The binder covers a largely helical face of an HPr domain-containing protein from Bacillaceae, a surface of glutamines, threonines and a few hydrophobic side chains, edged by acidic loops. The binder is an antibody Fv. All structures and binding changes described here come from computation, and none has been observed in an experiment.

Target sequence: MVLKTIQLNRKSGLDSRAINQLVQVTSQFESDIYLTYNGHKVNCKSIMGVLSLAIPNNAEISLEASGSDDREALKQLIETIETLN

Starting design: VH: DVQLQESGPSLVKPSQTLSLTCSVTGDSIGSGKWSWIRKFPGNRLEYMGFVRSSGRTGYNPSLKSRISITRDTSKNQYYLDLNSVTTEDTATYYCANGILDYWGQGTLVTVSA VL: DIVLTQSPATLSVTPGNSVSLSCRASQSVGYNLHWYQQKSHESPRLLIKYANLRVSGIPSRFSGSGSGTDFTLSINSVETEDFGMYFCQQSKKDHSTFGGGTKLEIK

A model of the two together, with the target as the first chain:
Amino acid sequence: MVLKTIQLNRKSGLDSRAINQLVQVTSQFESDIYLTYNGHKVNCKSIMGVLSLAIPNNAEISLEASGSDDREALKQLIETIETLN
Amino acid sequence: DVQLQESGPSLVKPSQTLSLTCSVTGDSIGSGKWSWIRKFPGNRLEYMGFVRSSGRTGYNPSLKSRISITRDTSKNQYYLDLNSVTTEDTATYYCANGILDYWGQGTLVTVSA
Amino acid sequence: DIVLTQSPATLSVTPGNSVSLSCRASQSVGYNLHWYQQKSHESPRLLIKYANLRVSGIPSRFSGSGSGTDFTLSINSVETEDFGMYFCQQSKKDHSTFGGGTKLEIK
């Protein structure tokens, strides 16, 4: 299991297009992947789950992955979020 | 840095089994996905398949009846076996990690009588 | 199988000019499309992952765009070191596939 906390710097937050791309990247991995914002934890492979967090601009979020490809999954997920930001 | 290196025969006769080894240094194959790819004469790339650290495999459907990809985590190696080869299997064979950002140098295998 | 069709097969360009390489998928792959460069006698090198994410260490003149079925690799101000083969690859399914490649050569 690996865990990383990141600071978002988006002016518009994560919109539905960004979330759809994020979920498609996440779904390539076998690991269980969770995103936490403000104490609420959701499955990062669920578009509706991530949308439900309504993550604002400049939010601090945590990502965790657990499974056979968890290190690779977390690396790719962070890089995707940073590019979308 | 992660390094991958293919080893095995450079010449195989038709109907035999092609067996290759990928030796990995700088990372453990006890995590992630490990792939085999080949390049035919004429620069066509073909994804052959993978083995995950869990032991789960996925194979190119055109090869499914002849291919086996296995691993030995204690040796940090994974393997390709391709049965019943023909001259059409002549190619450069590469091993690569799961996101294909680290590749071996490739090994040319010629299938001829 | 998801078929990836790359066009053109060969691109002749004078260094300093910009080019675009096309990859079209037979069905949607979302963002699961990656670009590689392969020079003579070398292994492939990953340039762009997930349609538009440039890999660390890859020069900024390389960029990727598109999603679904239509994808583009752009090289602004081509340099002499950029000549070689370019391949796209989809990872949407366990059975990954590559495009037929585009050869970038000096005009």
């Amino acid at each position: 299991m690996v865990l990383k906390t990141i600071q978002l710097n988006r002016k518009s937050g994560l919109d539905s297009r960004a979330i759809n791309q994020l979920v498609q990247v996440t779904s390539q991995f076998e690991s269980d992947i969770y995103l936490t914002y403000n104490g609420h934890k959701v499955n990062c492979k669920s578009i509706m789950g991530v949308l439900s967090l309504a993550i604002p601009n400049n939010a601090e979020i945590s990502l965790e992955a657990s499974g056979s490809d968890d290190r690779e999954a977390l690396k790719q997920l962070i890089e995707t979020i940073e590019t979308l930001n | 840095d992660v390094q991958l290196q293919e080893s095995g025969p450079s010449l195989v006769k038709p109907s035999q089994t092609l067996s290759l080894t990928c030796s990995v240094t700088g990372d453990s194959i006890g995590s992630g996905k490990w792939s085999w790819i080949r390049k035919f004469p004429g620069n066509r790339l073909e994804y052959m398949g993978f083995v995950r650290s869990s032991g789960r495999t996925g194979y190119n459907p055109s090869l499914k009846s002849r291919i086996s990809i296995t691993r030995d985590t204690s040796k940090n190696q994974y393997y390709l076996d391709l049965n019943s080869v023909t001259t059409e299997d002549t190619a450069t064979y590469y091993c690569a990690n799961g996101i294909l950002d680290y590749w071996g140098q490739g090994t040319l295998v010629t299938v001829s009588a | 199988d998801i078929v990836l069709t790359q066009s053109p097969a060969t691109l002749s360009v004078t260094p300093g000019n910009s080019v675009s390489l096309s990859c079209r998928a037979s069905q949607s792959v979302g963002y699961n499309l990656h670009w590689y460069q392969q020079k003579s006698h070398e292994s492939p090198r990953l340039l762009i992952k997930y349609a538009n994410l440039r890999v660390s260490g890859i020069p900024s003149r390389f960029s990727g765009s598109g999603s679904g079925t239509d994808f583009t690799l752009s090289i602004n101000s081509v340099e002499t070191e950029d000549f070689g083969m370019y391949f796209c690859q989809q990872s949407k399914k366990d059975h990954s596939t590559f495009g037929g490649g585009t050869k970038l050569e000096i005009k």

Residues are numbered sequentially along each chain, not by an antibody scheme, and those marked heavy or light belong to the binder. At the start, heavy Arg52 and Arg56 form salt bridges with target Glu30, and heavy Arg52 also reaches target Asp69. The light chain lies along the helices, including target Gln21 to Gln28 and Gln76 to Thr83. Each mutant is made from, and compared with, the incumbent, the best design up to that point.

## Mutant 1: heavy 32

Heavy Gly32 to Tyr, in CDR-H1, is predicted to boost binding. The glycine offers only a backbone hydrogen bond to target Ser68. The tyrosine rests against target Phe29, Asp69 and Glu72 and hydrogen-bonds to the backbone of target Gln28, so the gain plausibly comes from filling space that glycine leaves empty. Nearby, heavy Ser53 replaces heavy Ser31 as a partner for target Ser68. This mutant becomes the incumbent.

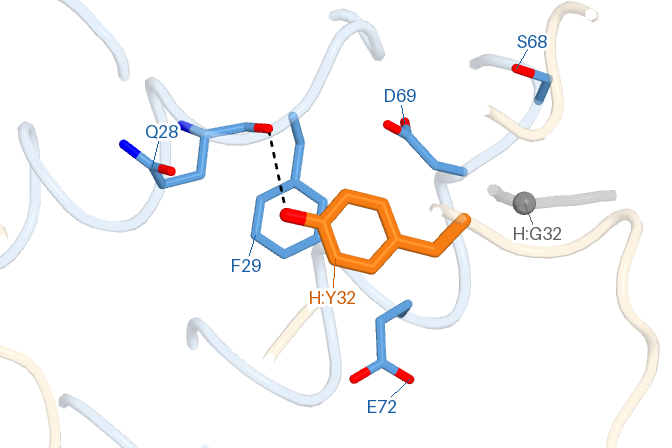
Heavy Gly32 to Tyr beside target Gln28, Phe29, Ser68, Asp69 and Glu72, with the old side chain gray, the new one orange and target residues blue. These views use one predicted model apiece and draw its polar contacts as dashes; the text follows the consensus of the predictions, so the two can differ.

## Mutant 2: light 31

Light Tyr31 to Phe, in CDR-L1, leaves predicted binding about the same. Both rings lie against target Gln21 and Gln24, and the backbone hydrogen bond to Gln24 survives, while contact with target Asn20 is lost. The hydroxyl appears dispensable. The incumbent keeps its tyrosine.

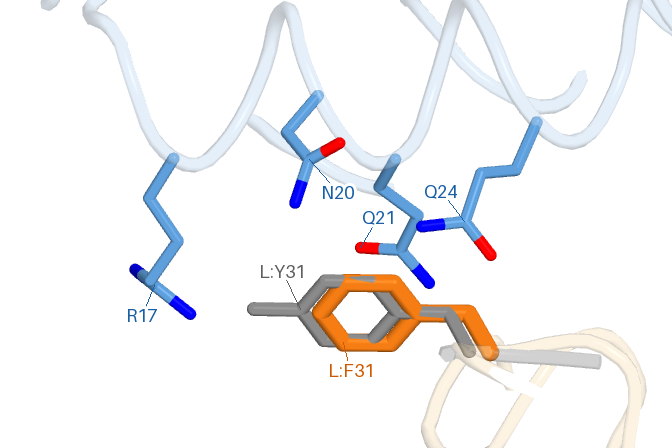
Light Tyr31 to Phe with target Arg17, Asn20, Gln21 and Gln24.

## Mutant 3: light 31 and 53

Together, light Tyr31 to Gln and light Leu53 to His are predicted to diminish binding sharply. The complex cannot be modelled reliably, so the new contacts are unknown. In the incumbent, the tyrosine covers target Asn20, Gln21 and Gln24, and the CDR-L2 leucine meets target Gln21, Thr83 and Leu84. Losing nonpolar surface at either site could be responsible, and both mutations are dropped.

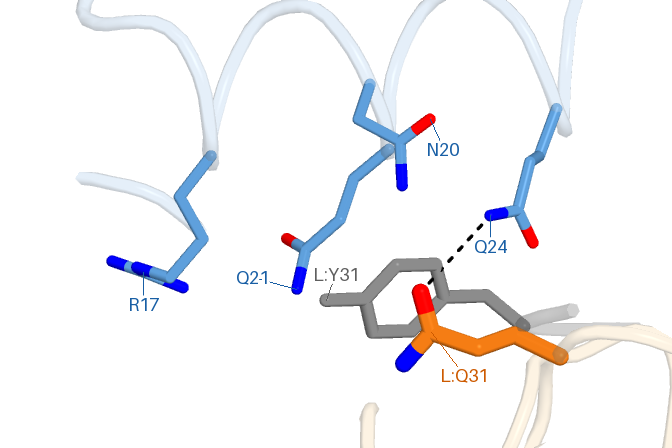
Light Tyr31 to Gln with target Arg17, Asn20, Gln21 and Gln24.

## Mutant 4: heavy 53

With heavy Ser53 to Thr, in CDR-H2, predicted binding is diminished. The threonine keeps the hydrogen bond to target Ser68 and adds bonds to the backbone of target Ser68 and Asp69, which would not suggest a loss. Heavy Tyr32, however, comes away from target Phe29 and Asp69. The branched side chain may disturb its neighbor's fit, though the contacts do not settle this. Serine stays.

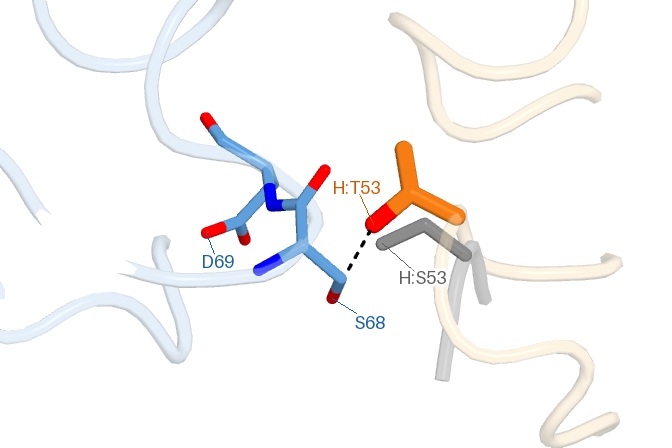
Heavy Ser53 to Thr next to target Ser68 and Asp69.

## Mutant 5: light 50

Light Tyr50 to Leu, in CDR-L2, is predicted to diminish binding greatly, and yields no dependable structure. The tyrosine sits against target Val25 and Gln28, with a backbone hydrogen bond involving target Gln21. Leucine is hydrophobic too, so the ring's reach, flat shape or hydroxyl probably matters. The incumbent stands.

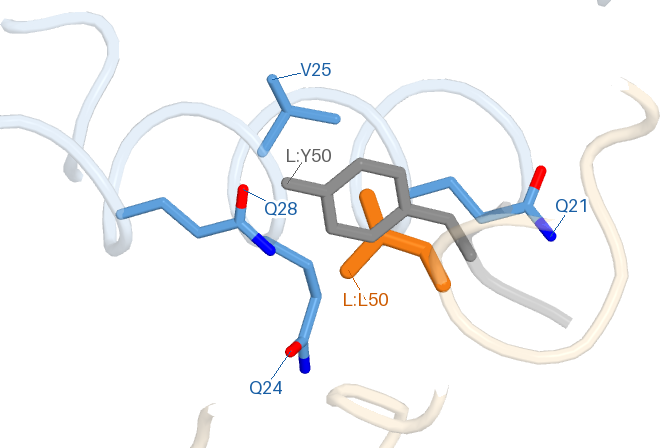
Light Tyr50 to Leu among target Gln21, Gln24, Val25 and Gln28.

## Mutant 6: light 31

Changing light Tyr31 to Ser is predicted to diminish binding. Serine still touches target Gln24, but loses the backbone hydrogen bond there and reaches neither target Asn20 nor Gln21. Since phenylalanine is tolerated, the likely need is a broad ring lying across the glutamine side chains. The serine is not kept.

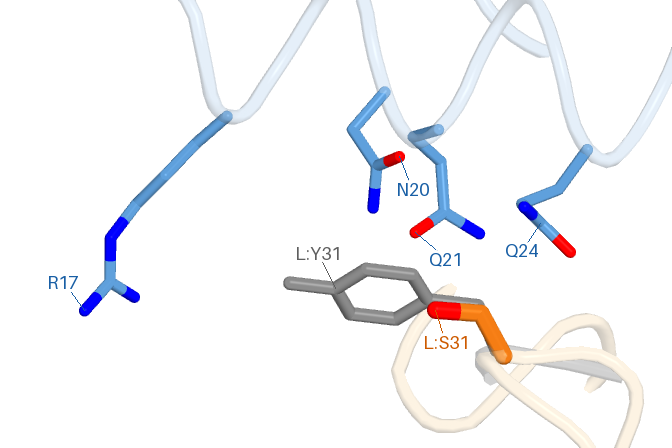
Light Tyr31 to Ser with target Arg17, Asn20, Gln21 and Gln24.

## Mutant 7: light 49 and 53

A steep drop in predicted binding follows light Lys49 to Leu combined with light Leu53 to Phe. No trustworthy placement emerges. The lysine, a framework residue, hydrogen-bonds to target Gln76 and forms a salt bridge with target Glu79, and leucine can do neither. Phenylalanine might also crowd target Thr83 and Leu84. The effects cannot be separated, and neither mutation goes forward.

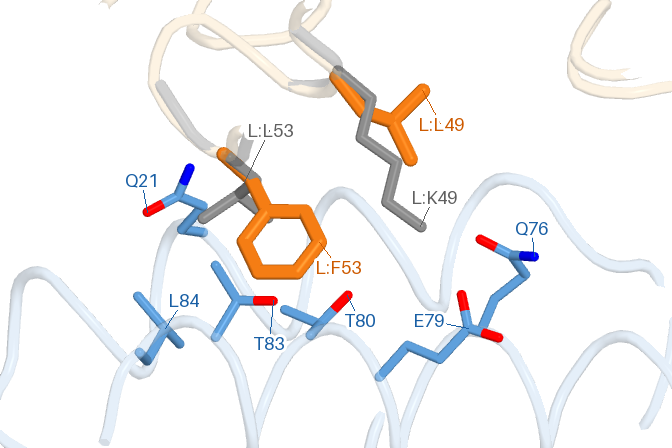
Light Lys49 to Leu and Leu53 to Phe, laid onto the earlier design's pose, with target Gln21, Gln76, Glu79, Thr80, Thr83 and Leu84.

## Mutant 8: heavy 53 and light 91

Pairing heavy Ser53 to Arg with light Ser91 to Gly is predicted to boost binding. The arginine trades the serine's hydrogen bond to target Ser68 for a salt bridge with target Glu72, although heavy Arg52 loses its bridge to target Glu30. Light 91, in CDR-L3, only grazes target Gln28 before and after. A long cation suits this acidic patch and is a plausible cause, but neither mutation is tested alone. Both enter the incumbent.

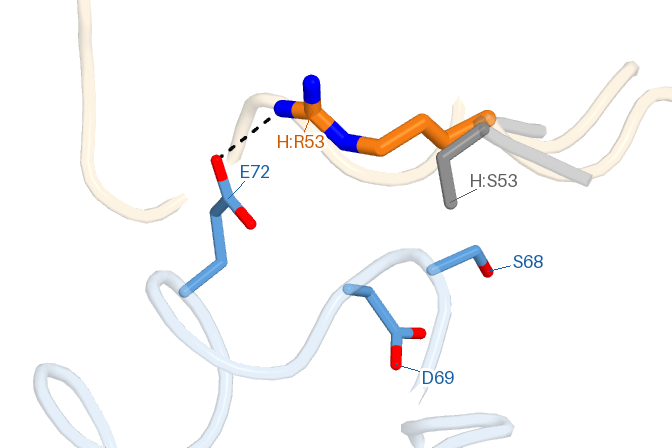
Heavy Ser53 to Arg with target Ser68, Asp69 and Glu72.

## Mutant 9: heavy 33 and light 31

Heavy Lys33 to Gln plus light Tyr31 to His is predicted to diminish binding severely. The model cannot place this Fv with any certainty. The lysine has only marginal contact with target Gln28, whereas the tyrosine here spans target Arg17, Asn20, Gln21 and Gln24. A smaller, more polar ring may cover that stretch poorly, though losing a positive charge near an acidic surface could also matter. The pair is discarded.

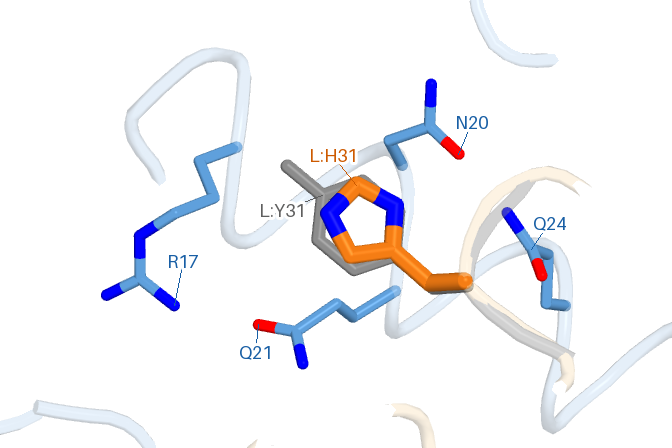
Light Tyr31 to His, laid onto the earlier design's pose, with target Arg17, Asn20, Gln21 and Gln24.

## Mutant 10: light 32

Light Asn32 to Leu, in CDR-L1, brings a predicted boost in binding. A backbone hydrogen bond with target Gln24 gives way to nonpolar contact with target Gln24 and Gln28, residues one helical turn apart. Their methylene groups probably make a good seat for leucine. Across the interface, heavy Arg52 regains its salt bridge to target Glu30, heavy Tyr32 returns to target Asp69, and heavy Arg53 bonds to the backbone of target Ser68. This is the new incumbent.

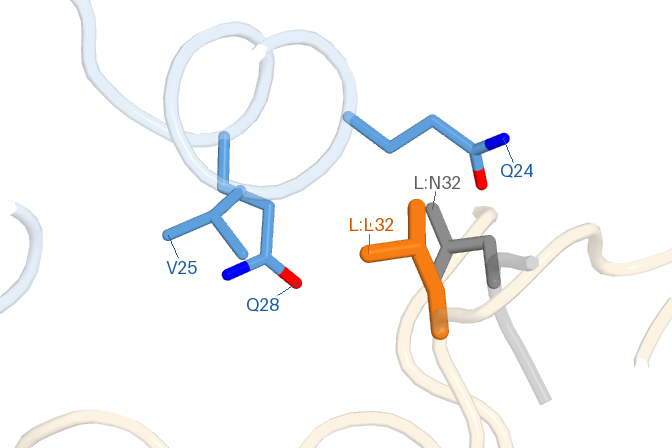
Light Asn32 to Leu against target Gln24, Val25 and Gln28.

## Mutant 11: heavy 29

Heavy Ile29 to His, in CDR-H1, makes little difference to predicted binding. The isoleucine merely brushes target Glu72, while the histidine leans on target Arg71 and hydrogen-bonds to it. A bond at the rim may gain little over bonding to water. The incumbent is unchanged.

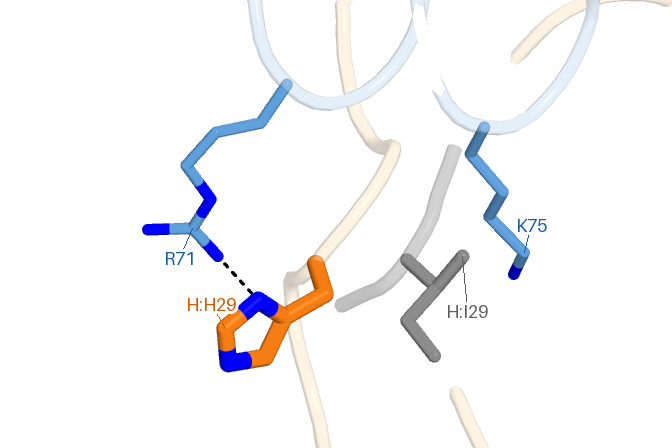
Heavy Ile29 to His near target Arg71 and Lys75.

## Mutant 12: heavy 29 and 54

Predicted binding holds level with heavy Ile29 to Pro and heavy Ser54 to Gln. The proline settles against target Arg71, Glu72 and Lys75, and heavy Asp27 and Asp101 gain salt bridges to target Arg71 and Lys75, respectively. Against that, the glutamine gives up the serine's hydrogen bond to target Glu30, and heavy Tyr32 leaves target Phe29. Gains and losses may cancel, and neither mutation is adopted.

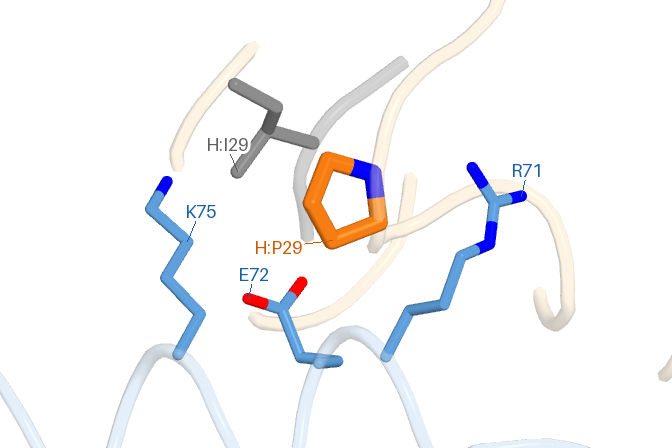
Heavy Ile29 to Pro with target Arg71, Glu72 and Lys75.

## Mutant 13: heavy 32

For heavy Tyr32 to Asn, predicted binding is essentially unchanged. Asparagine loses the contact with target Phe29, but fits against target Ser68 and Asp69, hydrogen-bonds to Ser68 and makes a backbone hydrogen bond with target Glu72. In this background, at least, a polar side chain that engages the loop seems to serve as well as a ring. Tyrosine remains in the incumbent.

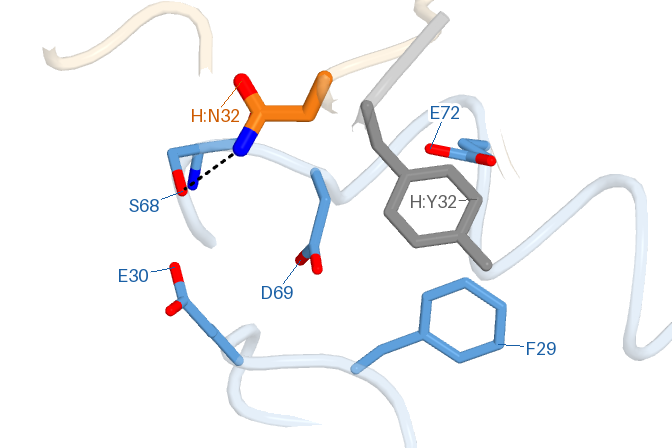
Heavy Tyr32 to Asn among target Phe29, Glu30, Ser68, Asp69 and Glu72.

## Mutant 14: heavy 54 and light 49

The combination of heavy Ser54 to Ala and light Lys49 to Met is predicted to diminish binding drastically, leaving no credible bound structure. Alanine cannot reproduce the serine's hydrogen bond to target Glu30, and methionine lacks the amino group that engages target Gln76 and Glu79. Mutant 12 tolerates losing the serine's bond, so suspicion falls on light 49, without proof. Both mutations are set aside.

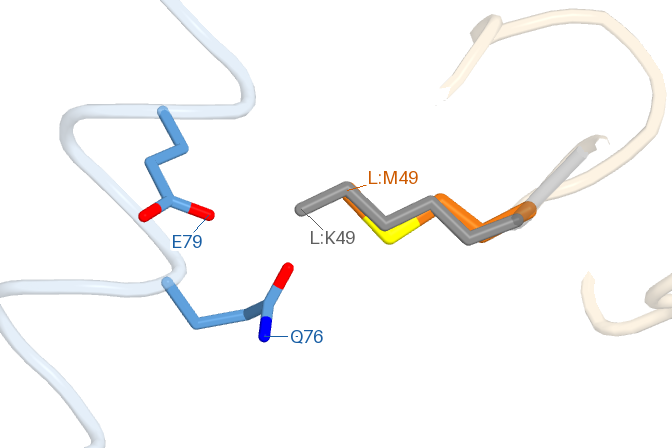
Light Lys49 to Met, laid onto the earlier design's pose, with target Gln76 and Glu79.

## Mutant 15: light 49 and 53

Light Lys49 to Arg with light Leu53 to Ile neither boosts nor diminishes predicted binding appreciably. Arginine hydrogen-bonds to target Thr80 instead of engaging target Gln76 and Glu79, and light Tyr50 picks up a bond to Gln76. Isoleucine keeps target Thr83 and exchanges target Thr80 and Leu84 for Gln21. The Glu79 salt bridge is thus replaceable, though a positive or hydrogen-bonding side chain may still be needed. The incumbent is retained.

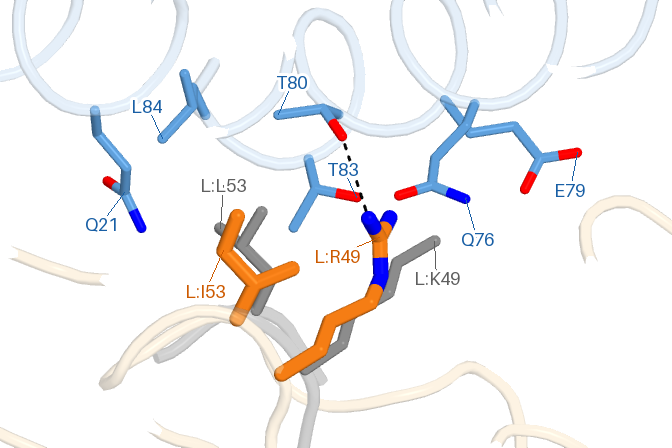
Light Lys49 to Arg and Leu53 to Ile with target Gln21, Gln76, Glu79, Thr80, Thr83 and Leu84.

## Mutant 16: heavy 30 and light 31

Heavy Gly30 to Leu alongside light Tyr31 to Pro is predicted to diminish binding by a wide margin. Heavy 30 stays peripheral, skimming target Ser68 rather than Glu72. Proline touches target Gln24 but loses Gln21 and the backbone hydrogen bond, much as serine does, and heavy Tyr32 slips off target Phe29 and Asp69. Either mutation could also distort its loop. Neither is kept.

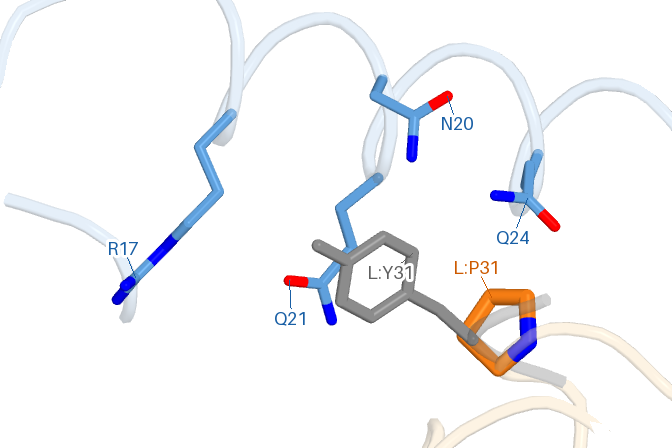
Light Tyr31 to Pro with target Arg17, Asn20, Gln21 and Gln24.

## What the target asks of a binder

The best design overall is mutant 10, which carries heavy Gly32 to Tyr, heavy Ser53 to Arg, light Asn32 to Leu and light Ser91 to Gly. Its interface is modelled with confidence, and it is predicted to bind far better than the starting design.

Final design: VH: DVQLQESGPSLVKPSQTLSLTCSVTGDSIGSYKWSWIRKFPGNRLEYMGFVRRSGRTGYNPSLKSRISITRDTSKNQYYLDLNSVTTEDTATYYCANGILDYWGQGTLVTVSA VL: DIVLTQSPATLSVTPGNSVSLSCRASQSVGYLLHWYQQKSHESPRLLIKYANLRVSGIPSRFSGSGSGTDFTLSINSVETEDFGMYFCQQGKKDHSTFGGGTKLEIK

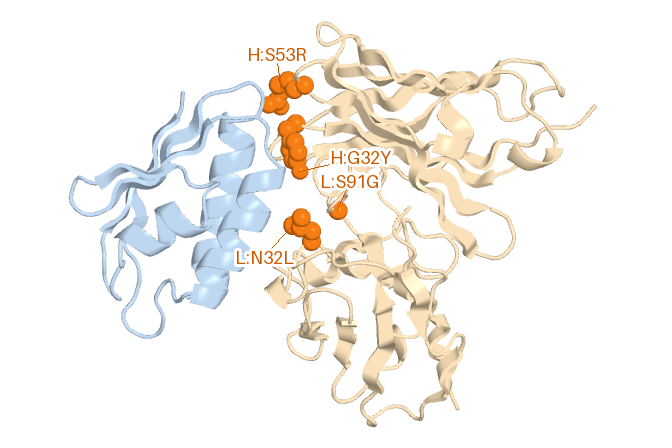
The whole final complex, with the target pale blue, the binder pale orange and side chains that differ from the start as orange spheres.

At the acidic patch of target Glu30, Asp69 and Glu72, the predictions favor long positive side chains, supplied by heavy Arg52, Arg53 and Arg56. Heavy 32 does well with a side chain that reaches this patch, either tyrosine or asparagine.

Over the helix from target Gln21 to Gln28, they favor broad or nonpolar side chains despite the polar surface: tyrosine or phenylalanine at light 31, leucine at light 32 and tyrosine at light 50. On the neighboring helix, they favor lysine or arginine at light 49, near target Gln76, Glu79 and Thr80, and leucine or isoleucine at light 53, against target Thr83.

The predictions argue against serine at light 31, leucine at light 50 and threonine at heavy 53. On the weaker evidence of paired mutations, they also discourage glutamine, histidine or proline at light 31, uncharged replacements at light 49, and histidine or phenylalanine at light 53. Extra contacts at the rim, around target Arg71 and Lys75, bring no clear predicted gain.